# Side-chain replacements in a nanobody against an RNA-binding protein

The target is an RNA-binding protein from Candidatus Thermoplasmatota, or possibly one domain of it.

Target sequence: MALKRRHPVRHKDIAPVIEQLQETLGCTIAHQHRAESAEWEGQEVILLNGRLDIVMLEDQAFLALSGINKHRPTRRQVTVDRGAVPHVLNGADVMAPGITDADPAIQEGDLVWVRNPEGTGIAVGRALLSGPEMVAGSKGKAVKSLHHLGDDLWNLAQELKS

Starting nanobody (both chains are numbered sequentially): QVQLQESGGGLVQAGGSLRLSCAKSGRILMLSAMGWFRQAPGKEREFVAAIRSSGGRTNYADSVKGRFTILRDKGMNTAYLQMNSLEPEDTAVYYCAATHDARFTVSLVLFWGQGTQVTVSS

This is the structural model for those sequences.
């Protein structure tokens, strides 16, 4: 669970990925403060003001759930019904019948964030269907779960808050 | 500022070989892949090859499979494109690119090189 090679980085060096994530996710990511790079389980992570924010998931840079719930993205969301929430919190893939809404701009292969009916991020995953297909679908997997509240990456983020 | 610098382009006869290099002049955070696109006159840029930072997994356009090989050094500071069995249709400006998304599409490129001309004569 330990971070390796944790070190400060200049904001100009992180700005390109932050700008692309802001456009992708439709949010503002404040990066005028302390930025750090580190490695966790062989993957680069970025900490902003000592908090876990940016992670690498299946070779795509994205926000961790700690960053999603902090920065409140307006794009790439997938909303599940109440019945699906316990399964998603247990690390299950999201099935199309459990989806009530999805950002219509989502394409297959995109990283997406999964939210409960109240809008709170509960998982990050890889879209297996487009946004319209997720909503129209009556069966099958729609999102491959990669990160969820309570997993090891989430626990890392909680430990960094202390 | 990070810059990508291509080298190794030039004129070669059909059936010949060239090796392109792309060196980055600084650190790219969250670097997922490096690779090449190419653009022939009057055409859009098209994907050629990419190599991932993690694990070194490679991906190729169908038109170059079996003829081109992409390689990198350990630190992902330099990527190489070995181009064998060159055909006149390979004539293009070859652009190095870097992404934070391994899907390696034009819209996801963070940095572009300036391009190096490859000309394959018949």
């Amino acid at each position: 669970m330990a971070l390796k090679r944790r070190h400060p980085v200049r904001h100009k060096d992180i700005a390109p990925v932050i700008e692309q994530l802001q456009e992708t996710l439709g949010c503002t990511i404040a990066h005028q403060h302390r930025a750090e790079s580190a490695e966790w389980e062989g993957q680069e992570v970025i900490l902003l003001n000592g908090r876990l924010d940016i992670v690498m998931l299946e070779d795509q840079a994205f926000l961790a759930l700690s960053g999603i719930n902090k920065h409140r993205p307006t794009r790439r969301q997938v909303t599940v019904d109440r019945g699906a929430v316990p399964h998603v919190l247990n690390g299950a893939d999201v099935m199309a019948p459990g989806i009530t809404d999805a950002d219509p701009a989502i394409q297959e292969g995109d990283l997406v964030w999964v939210r409960n009916p109240e809008g709170t991020g509960i998982a990050v995953g890889r879209a297996l269907l487009s946004g319209p297909e997720m909503v129209a679908g009556s069966k099958g997997k729609a999102v491959k779960s990669l990160h969820h509240l309570g997993d090891d990456l989430w626990n890392l983020a909680q430990e960094l808050k202390s | 500022q990070v810059q990508l610098q291509e080298s190794g382009g030039g004129l070669v006869q059909a059936g010949g070989s060239l090796r392109l290099s792309c060196a980055k002049s600084g650190r790219i955070l969250m670097l997922s892949a490096m690779g090449w696109f190419r653009q022939a006159p009057g055409k859009e840029r098209e994907f050629v090859a990419a190599i991932r930072s993690s694990g070194g997994r490679t991906n190729y356009a169908d038109s170059v499979k079996g003829r081109f090989t992409i390689l990198r050094d350990k630190g992902m500071n330099t990527a190489y494109l070995q181009m064998n069995s060159l055909e006149p249709e390979d004539t293009a400006v070859y652009y190095c690119a870097a992404t934070h998304d391994a899907r390696f599409t034009v819209s996801l490129v963070l940095f572009w090189g300036q391009g190096t001309q490859v000309t394959v004569s018949s």

Every structure and every effect on binding described here is a computed prediction, and none has been measured.

## Step 1

Q: With glycine in place of Met30 in CDR1, is the nanobody predicted to bind less or more avidly than the parent sequence, the best design so far?

A: Far less avidly. Met30 lies against the target's Val17, Glu44, Ile46, Ile54, Val55, Met56 and Ala61, and its backbone hydrogen-bonds to Glu44. The glycine variant has no reliable modelled pose, probably because removing the side chain leaves this largely hydrophobic pocket empty.

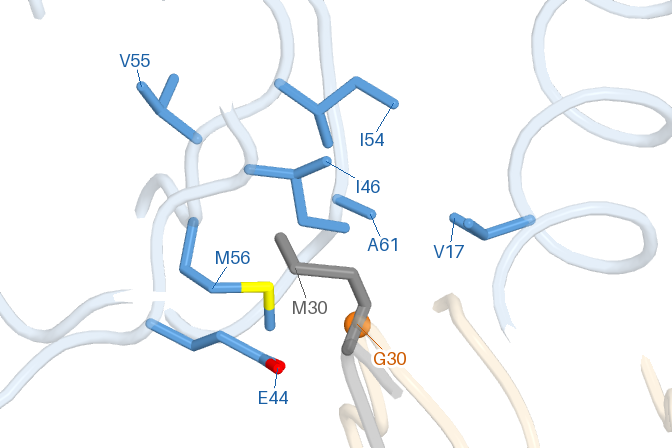
Glycine in place of Met30 near the target's Val17, Ile46, Ile54 and Met56, with the old side chain gray, the new residue orange and target residues blue. Here and below, any dashes link polar atoms that lie close in one sampled model; the discussion ignores those that don't recur across predictions.

## Step 2

Q: What does aspartate in place of Ser32 in CDR1 do to predicted affinity?

A: It lowers it sharply. Ser32 hydrogen-bonds to the backbone of the target's Asp59, whereas the variant cannot be placed with confidence. A likely cause is repulsion between the new carboxylate and Asp59.

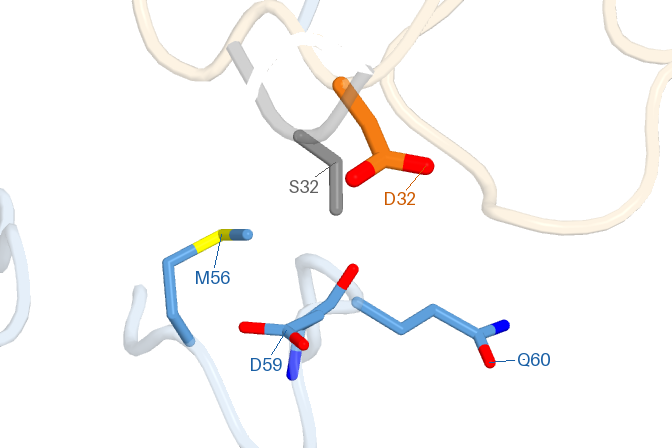
Aspartate in place of Ser32, with the target's Met56, Asp59 and Gln60.

## Step 3

Q: Is the variant with proline in place of Leu29 in CDR1 a poorer predicted binder than the parent sequence?

A: No, a better one, and it becomes the parent sequence. Like leucine, proline rests on the target's Val9, Asp13 and Ile14. Elsewhere, the nanobody's Val109 gains a backbone hydrogen bond to the target's Gln20 and its Leu110 reaches Val17, while its Arg27 loses a hydrogen bond to His7. Proline may help by stiffening the loop while preserving nonpolar contact.

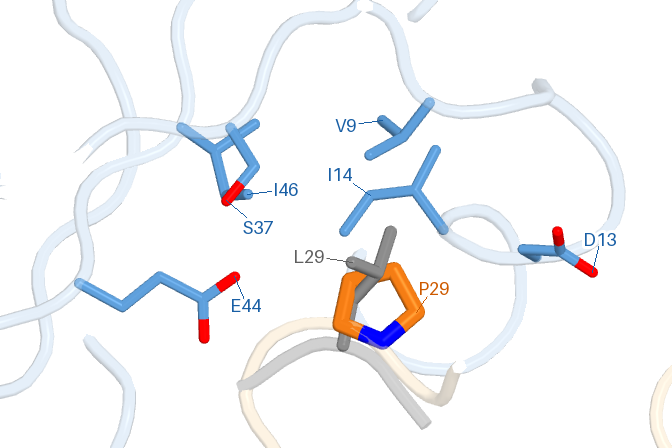
Proline in place of Leu29, with the target's Val9, Asp13 and Ile14.

## Step 4

Q: Any predicted binding penalty from arginine in place of Pro29?

A: Yes, a large one. Arginine keeps contact with the target's Asp13 and Ile14 but leaves Val9, hydrogen-bonding to His7 and Ser37 and forming a salt bridge with Glu44. The nanobody's Arg27 loses its own bridge to Glu44. The new arginine thus seems to compete with its neighbor while giving up packing that both leucine and proline supply.

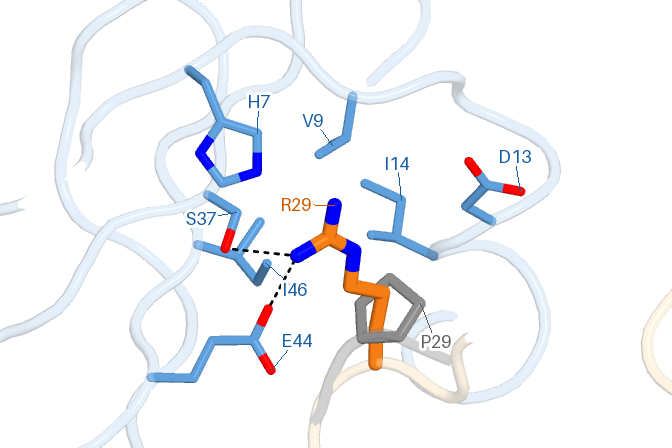
Arginine in place of Pro29, with the target's His7, Val9, Ser37 and Glu44.

## Step 5

Q: With glutamine in place of Ser107 in CDR3, is the nanobody expected to bind less or more avidly?

A: About equally avidly, so Ser107 stays. Both side chains only graze the target's Gln20, and the longer one finds no new partner.

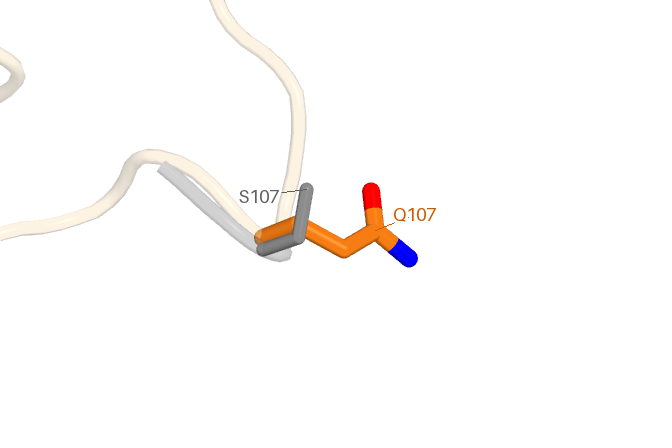
Glutamine in place of Ser107, with no target residue near enough to be drawn.

## Step 6

Q: What does lysine in place of Arg52 in CDR2 do to computed affinity?

A: It leaves it essentially unchanged, and Arg52 is kept. Either residue forms a salt bridge with the target's Asp59, suggesting that a positive charge on a long side chain serves here whatever its exact shape.

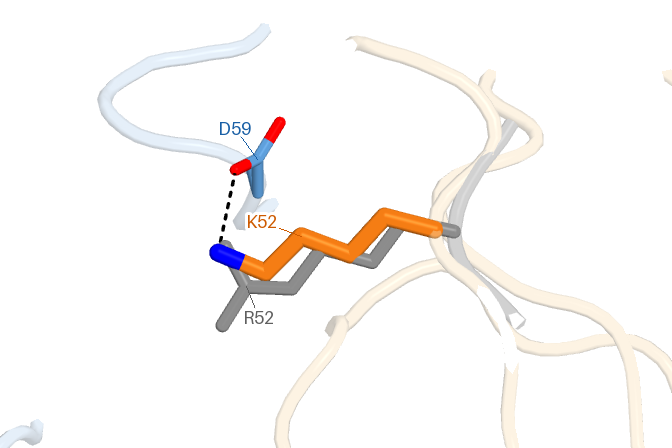
Lysine in place of Arg52, with the target's Asp59.

## Step 7

Q: Is the variant with proline in place of Met30 a poorer predicted binder than the parent sequence?

A: Yes, a far poorer one. No dependable pose emerges. Proline is probably too short to fill the target pocket that methionine occupies. It also restricts the backbone and lacks an amide hydrogen, which could disrupt the hydrogen bond to the target's Glu44.

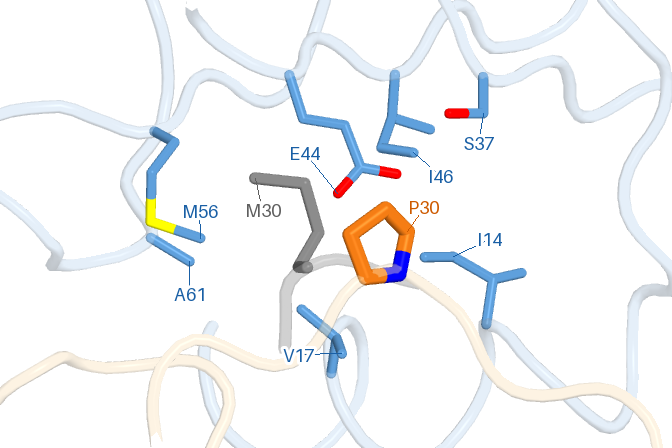
Proline in place of Met30, laid onto the earlier design's pose, with the target's Glu44, Ile46, Met56 and Ala61.

## Step 8

Q: Any predicted binding penalty from leucine in place of Met30?

A: None to speak of, and no bonus either, so Met30 remains. Leucine keeps the backbone hydrogen bond to the target's Glu44 and all of methionine's packing except that on Val55. The pocket appears to need hydrophobic bulk, which either residue can provide.

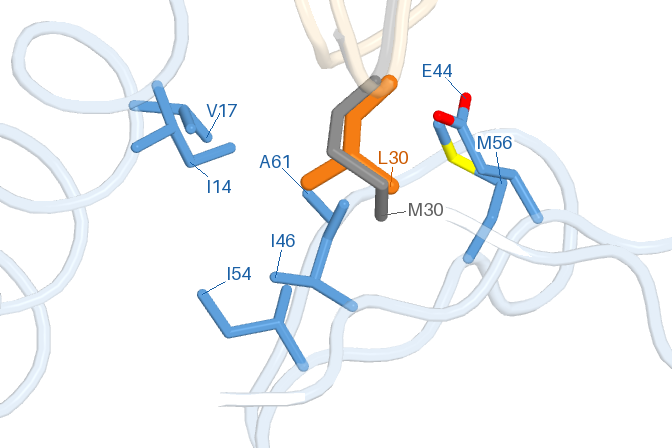
Leucine in place of Met30, with the target's Val17, Ile46, Ile54 and Met56.

## Step 9

Q: With asparagine in place of Ser107, is the nanobody predicted to bind less or more avidly?

A: About equally avidly, and the parent sequence stands. Like serine and glutamine, asparagine merely brushes the target's Gln20. This position seems too peripheral for the choice of polar side chain to matter.

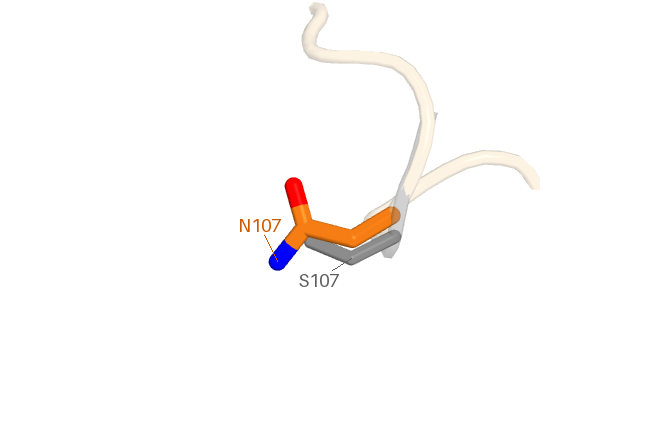
Asparagine in place of Ser107, with no target residue within drawing range.

## Step 10

Q: What does lysine in place of Ala102 in CDR3 do to modelled affinity?

A: It lowers it. Lysine preserves alanine's packing on the target's Asp59 and the hydrogen bond between their backbones. However, it brings a positive charge close to the target's Arg126, and that repulsion plausibly accounts for the loss.

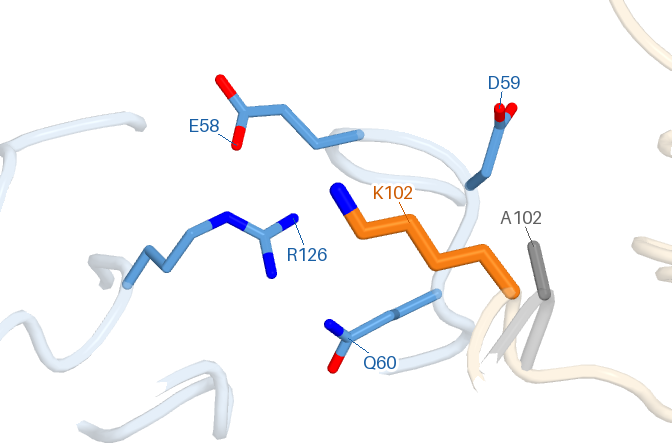
Lysine in place of Ala102, with the target's Glu58, Asp59, Gln60 and Arg126.

## Step 11

Q: Is the variant with asparagine in place of Asp101 in CDR3 a poorer predicted binder than the parent sequence?

A: Yes, a poorer one. Aspartate lies against the target's Gln60, and asparagine does the same while adding a hydrogen bond to it. The nanobody's Arg27 also regains its bond to the target's His7. These contacts do not explain the decline, and they show that extra hydrogen bonds need not improve a design.

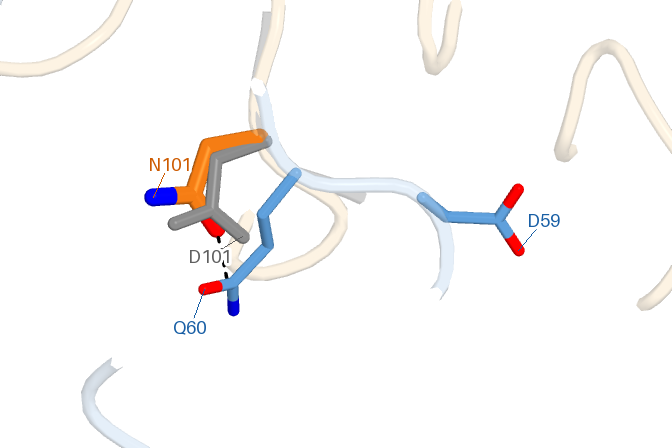
Asparagine in place of Asp101, with the target's Asp59 and Gln60.

## Step 12

Q: Any predicted binding penalty from alanine in place of Val109 in CDR3?

A: No clear penalty or bonus, so Val109 is retained. Valine's backbone hydrogen bond to the target's Gln20 disappears, and alanine makes no lasting contact. Meanwhile the nanobody's Arg103 gains a hydrogen bond to the backbone of the target's Gly109. The two changes may offset each other, or both may matter little.

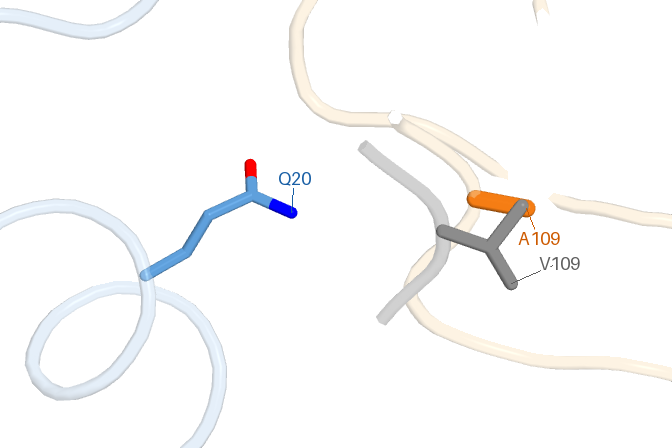
Alanine in place of Val109, with the target's Gln20.

## Step 13

Q: With valine in place of His100 in CDR3, is the nanobody expected to bind less or more avidly?

A: More avidly, and this variant becomes the parent sequence. Histidine touches the target's Val17, Gln20 and Ala61 and hydrogen-bonds to Gln20. Valine keeps only the packing on Ala61 and the backbone-to-backbone hydrogen bond with it.

Other nanobody contacts shift too. Arg27 bonds to the target's His7 again, and Arg103 settles against Gln60 and bonds to the backbone of Gly109. The nanobody's Met30 loses touch with the target's Val17, while its Ser54 and Val109 lose their hydrogen bonds to Asp59 and Gln20, respectively. A compact, β-branched residue may seat CDR3 better, though these mixed changes point to no single cause.

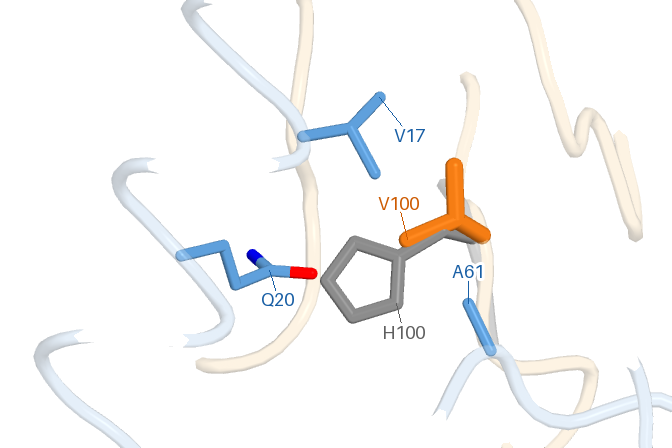
Valine in place of His100, with the target's Val17, Gln20 and Ala61.

## Step 14

Q: What does alanine in place of Ser32 do to predicted affinity?

A: It raises it, and Ala32 joins the parent sequence. Serine's hydrogen bond to the backbone of the target's Asp59 gives way to faint contact with Met56 and Asp59, and the nanobody's Leu110 picks up packing on the target's Val17. The hydroxyl's bond may not have repaid the cost of shedding water. Together with the aspartate result, this suggests a site suited to a small, uncharged side chain.

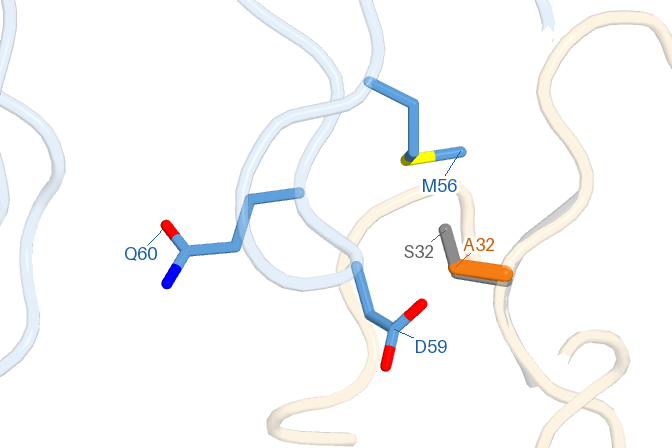
Alanine in place of Ser32, with the target's Met56, Asp59 and Gln60.

## Step 15

Q: Is the variant with phenylalanine in place of Leu110 in CDR3 a poorer predicted binder than the parent sequence?

A: Yes, a much poorer one. Leucine spans Pro16, Val17 and Gln20 on a target helix, whereas phenylalanine touches only Pro16. The nanobody also loses Arg103's packing on the target's Gln60 and Leu108's backbone hydrogen bond to Gln20. The larger, rigid ring probably fits the helix badly and disturbs the surrounding loop.

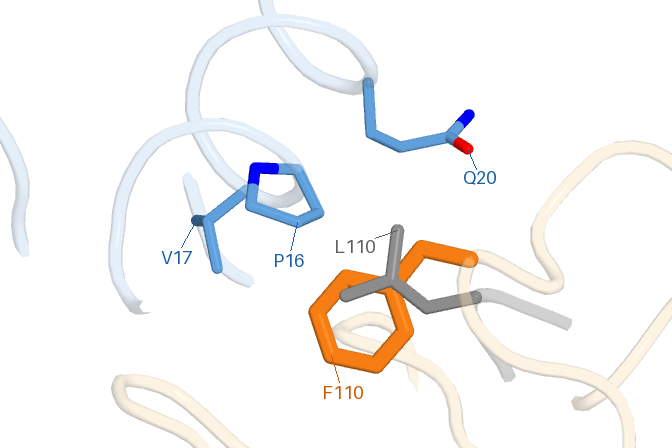
Phenylalanine in place of Leu110, with the target's Pro16, Val17 and Gln20.

## Step 16

Q: Any predicted binding penalty from lysine in place of Met30?

A: Yes, a severe one. Methionine sits among the target's Ile46, Ile54, Val55, Met56 and Ala61, whereas the lysine variant yields no trustworthy pose. Lysine has the length, but burying its charge in this hydrophobic pocket is likely to be costly, even with the target's Glu44 nearby.

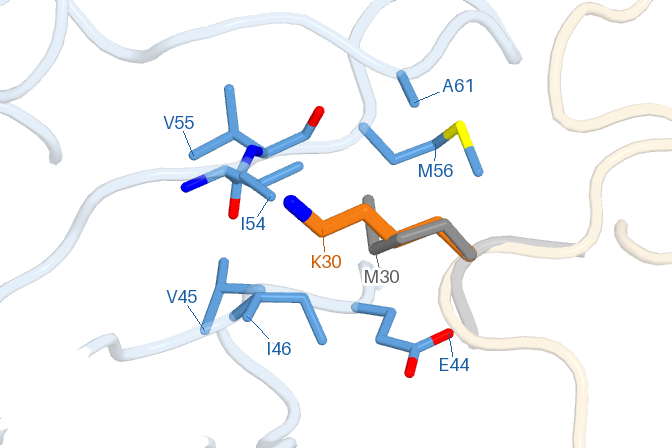
Lysine in place of Met30, laid onto the earlier design's pose, with the target's Glu44, Ile46, Ile54 and Met56.

## Step 17

Q: With tyrosine in place of Ser54 in CDR2, is the nanobody predicted to bind less or more avidly?

A: About equally avidly, so Ser54 stays. In this parent sequence, serine only skims the target's Asp59. Tyrosine lies against Gln43 and Met56 and hydrogen-bonds to the backbone of Glu44, and the nanobody's Met30 gains contact with the target's Val45. Why the added contacts bring no gain is unclear.

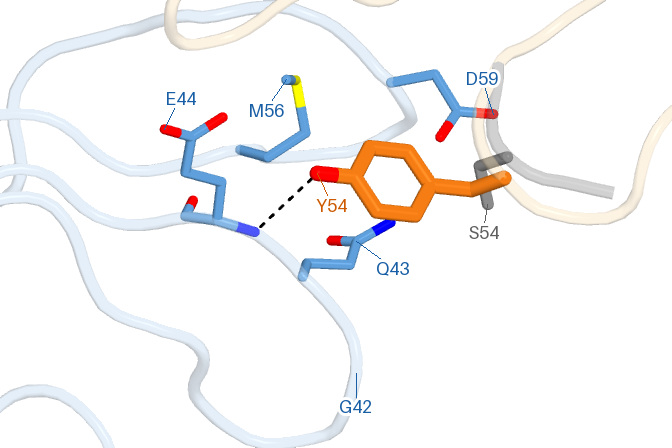
Tyrosine in place of Ser54, with the target's Gln43, Glu44, Met56 and Asp59.

## The resulting design

The best design carries proline in place of Leu29, alanine in place of Ser32 and valine in place of His100. Its interface is modelled with confidence, and it is predicted to bind far better than the starting nanobody.

Final sequence: QVQLQESGGGLVQAGGSLRLSCAKSGRIPMLAAMGWFRQAPGKEREFVAAIRSSGGRTNYADSVKGRFTILRDKGMNTAYLQMNSLEPEDTAVYYCAATVDARFTVSLVLFWGQGTQVTVSS

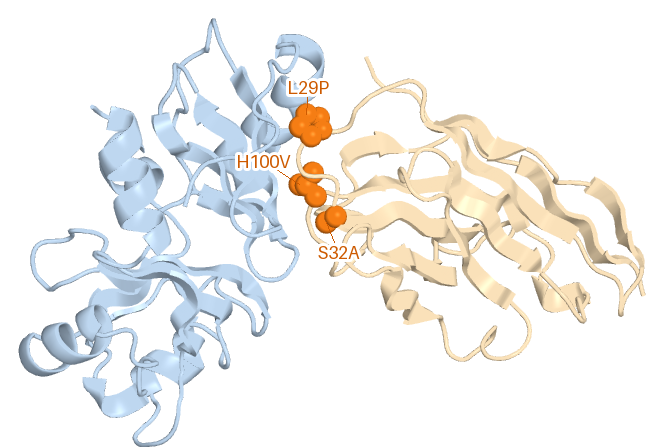
The whole final complex, with the target pale blue, the nanobody pale orange and the side chains that differ from the start as orange spheres.

## What the predictions favor for this target

In CDR1, the predictions favor methionine or leucine at position 30, filling the pocket around the target's Ile46, Ile54, Met56 and Ala61. They favor proline at 29 against the target's Val9 and Ile14, and alanine at 32. The nanobody's Arg27, itself never varied, engages the target's His7, Ser37 and Glu44.

In CDR2, either arginine or lysine at 52 pairs with the target's Asp59. In CDR3, the favored residues are valine at 100 and alanine at 102, whose backbones bond to the target's Ala61 and Asp59, along with aspartate at 101 and leucine at 110. The unvaried Arg103 and Phe111 add a salt bridge to the target's Asp110 and packing on its Pro16, respectively. Nanobody positions 54, 107 and 109 tolerate the replacements tried.

The predictions argue against glycine, proline or lysine at nanobody position 30, arginine at 29, aspartate at 32, asparagine at 101, lysine at 102 and phenylalanine at 110. Overall, they favor close-fitting nonpolar side chains and charges kept clear of like charges, and they give no reliable reward for simply adding contacts.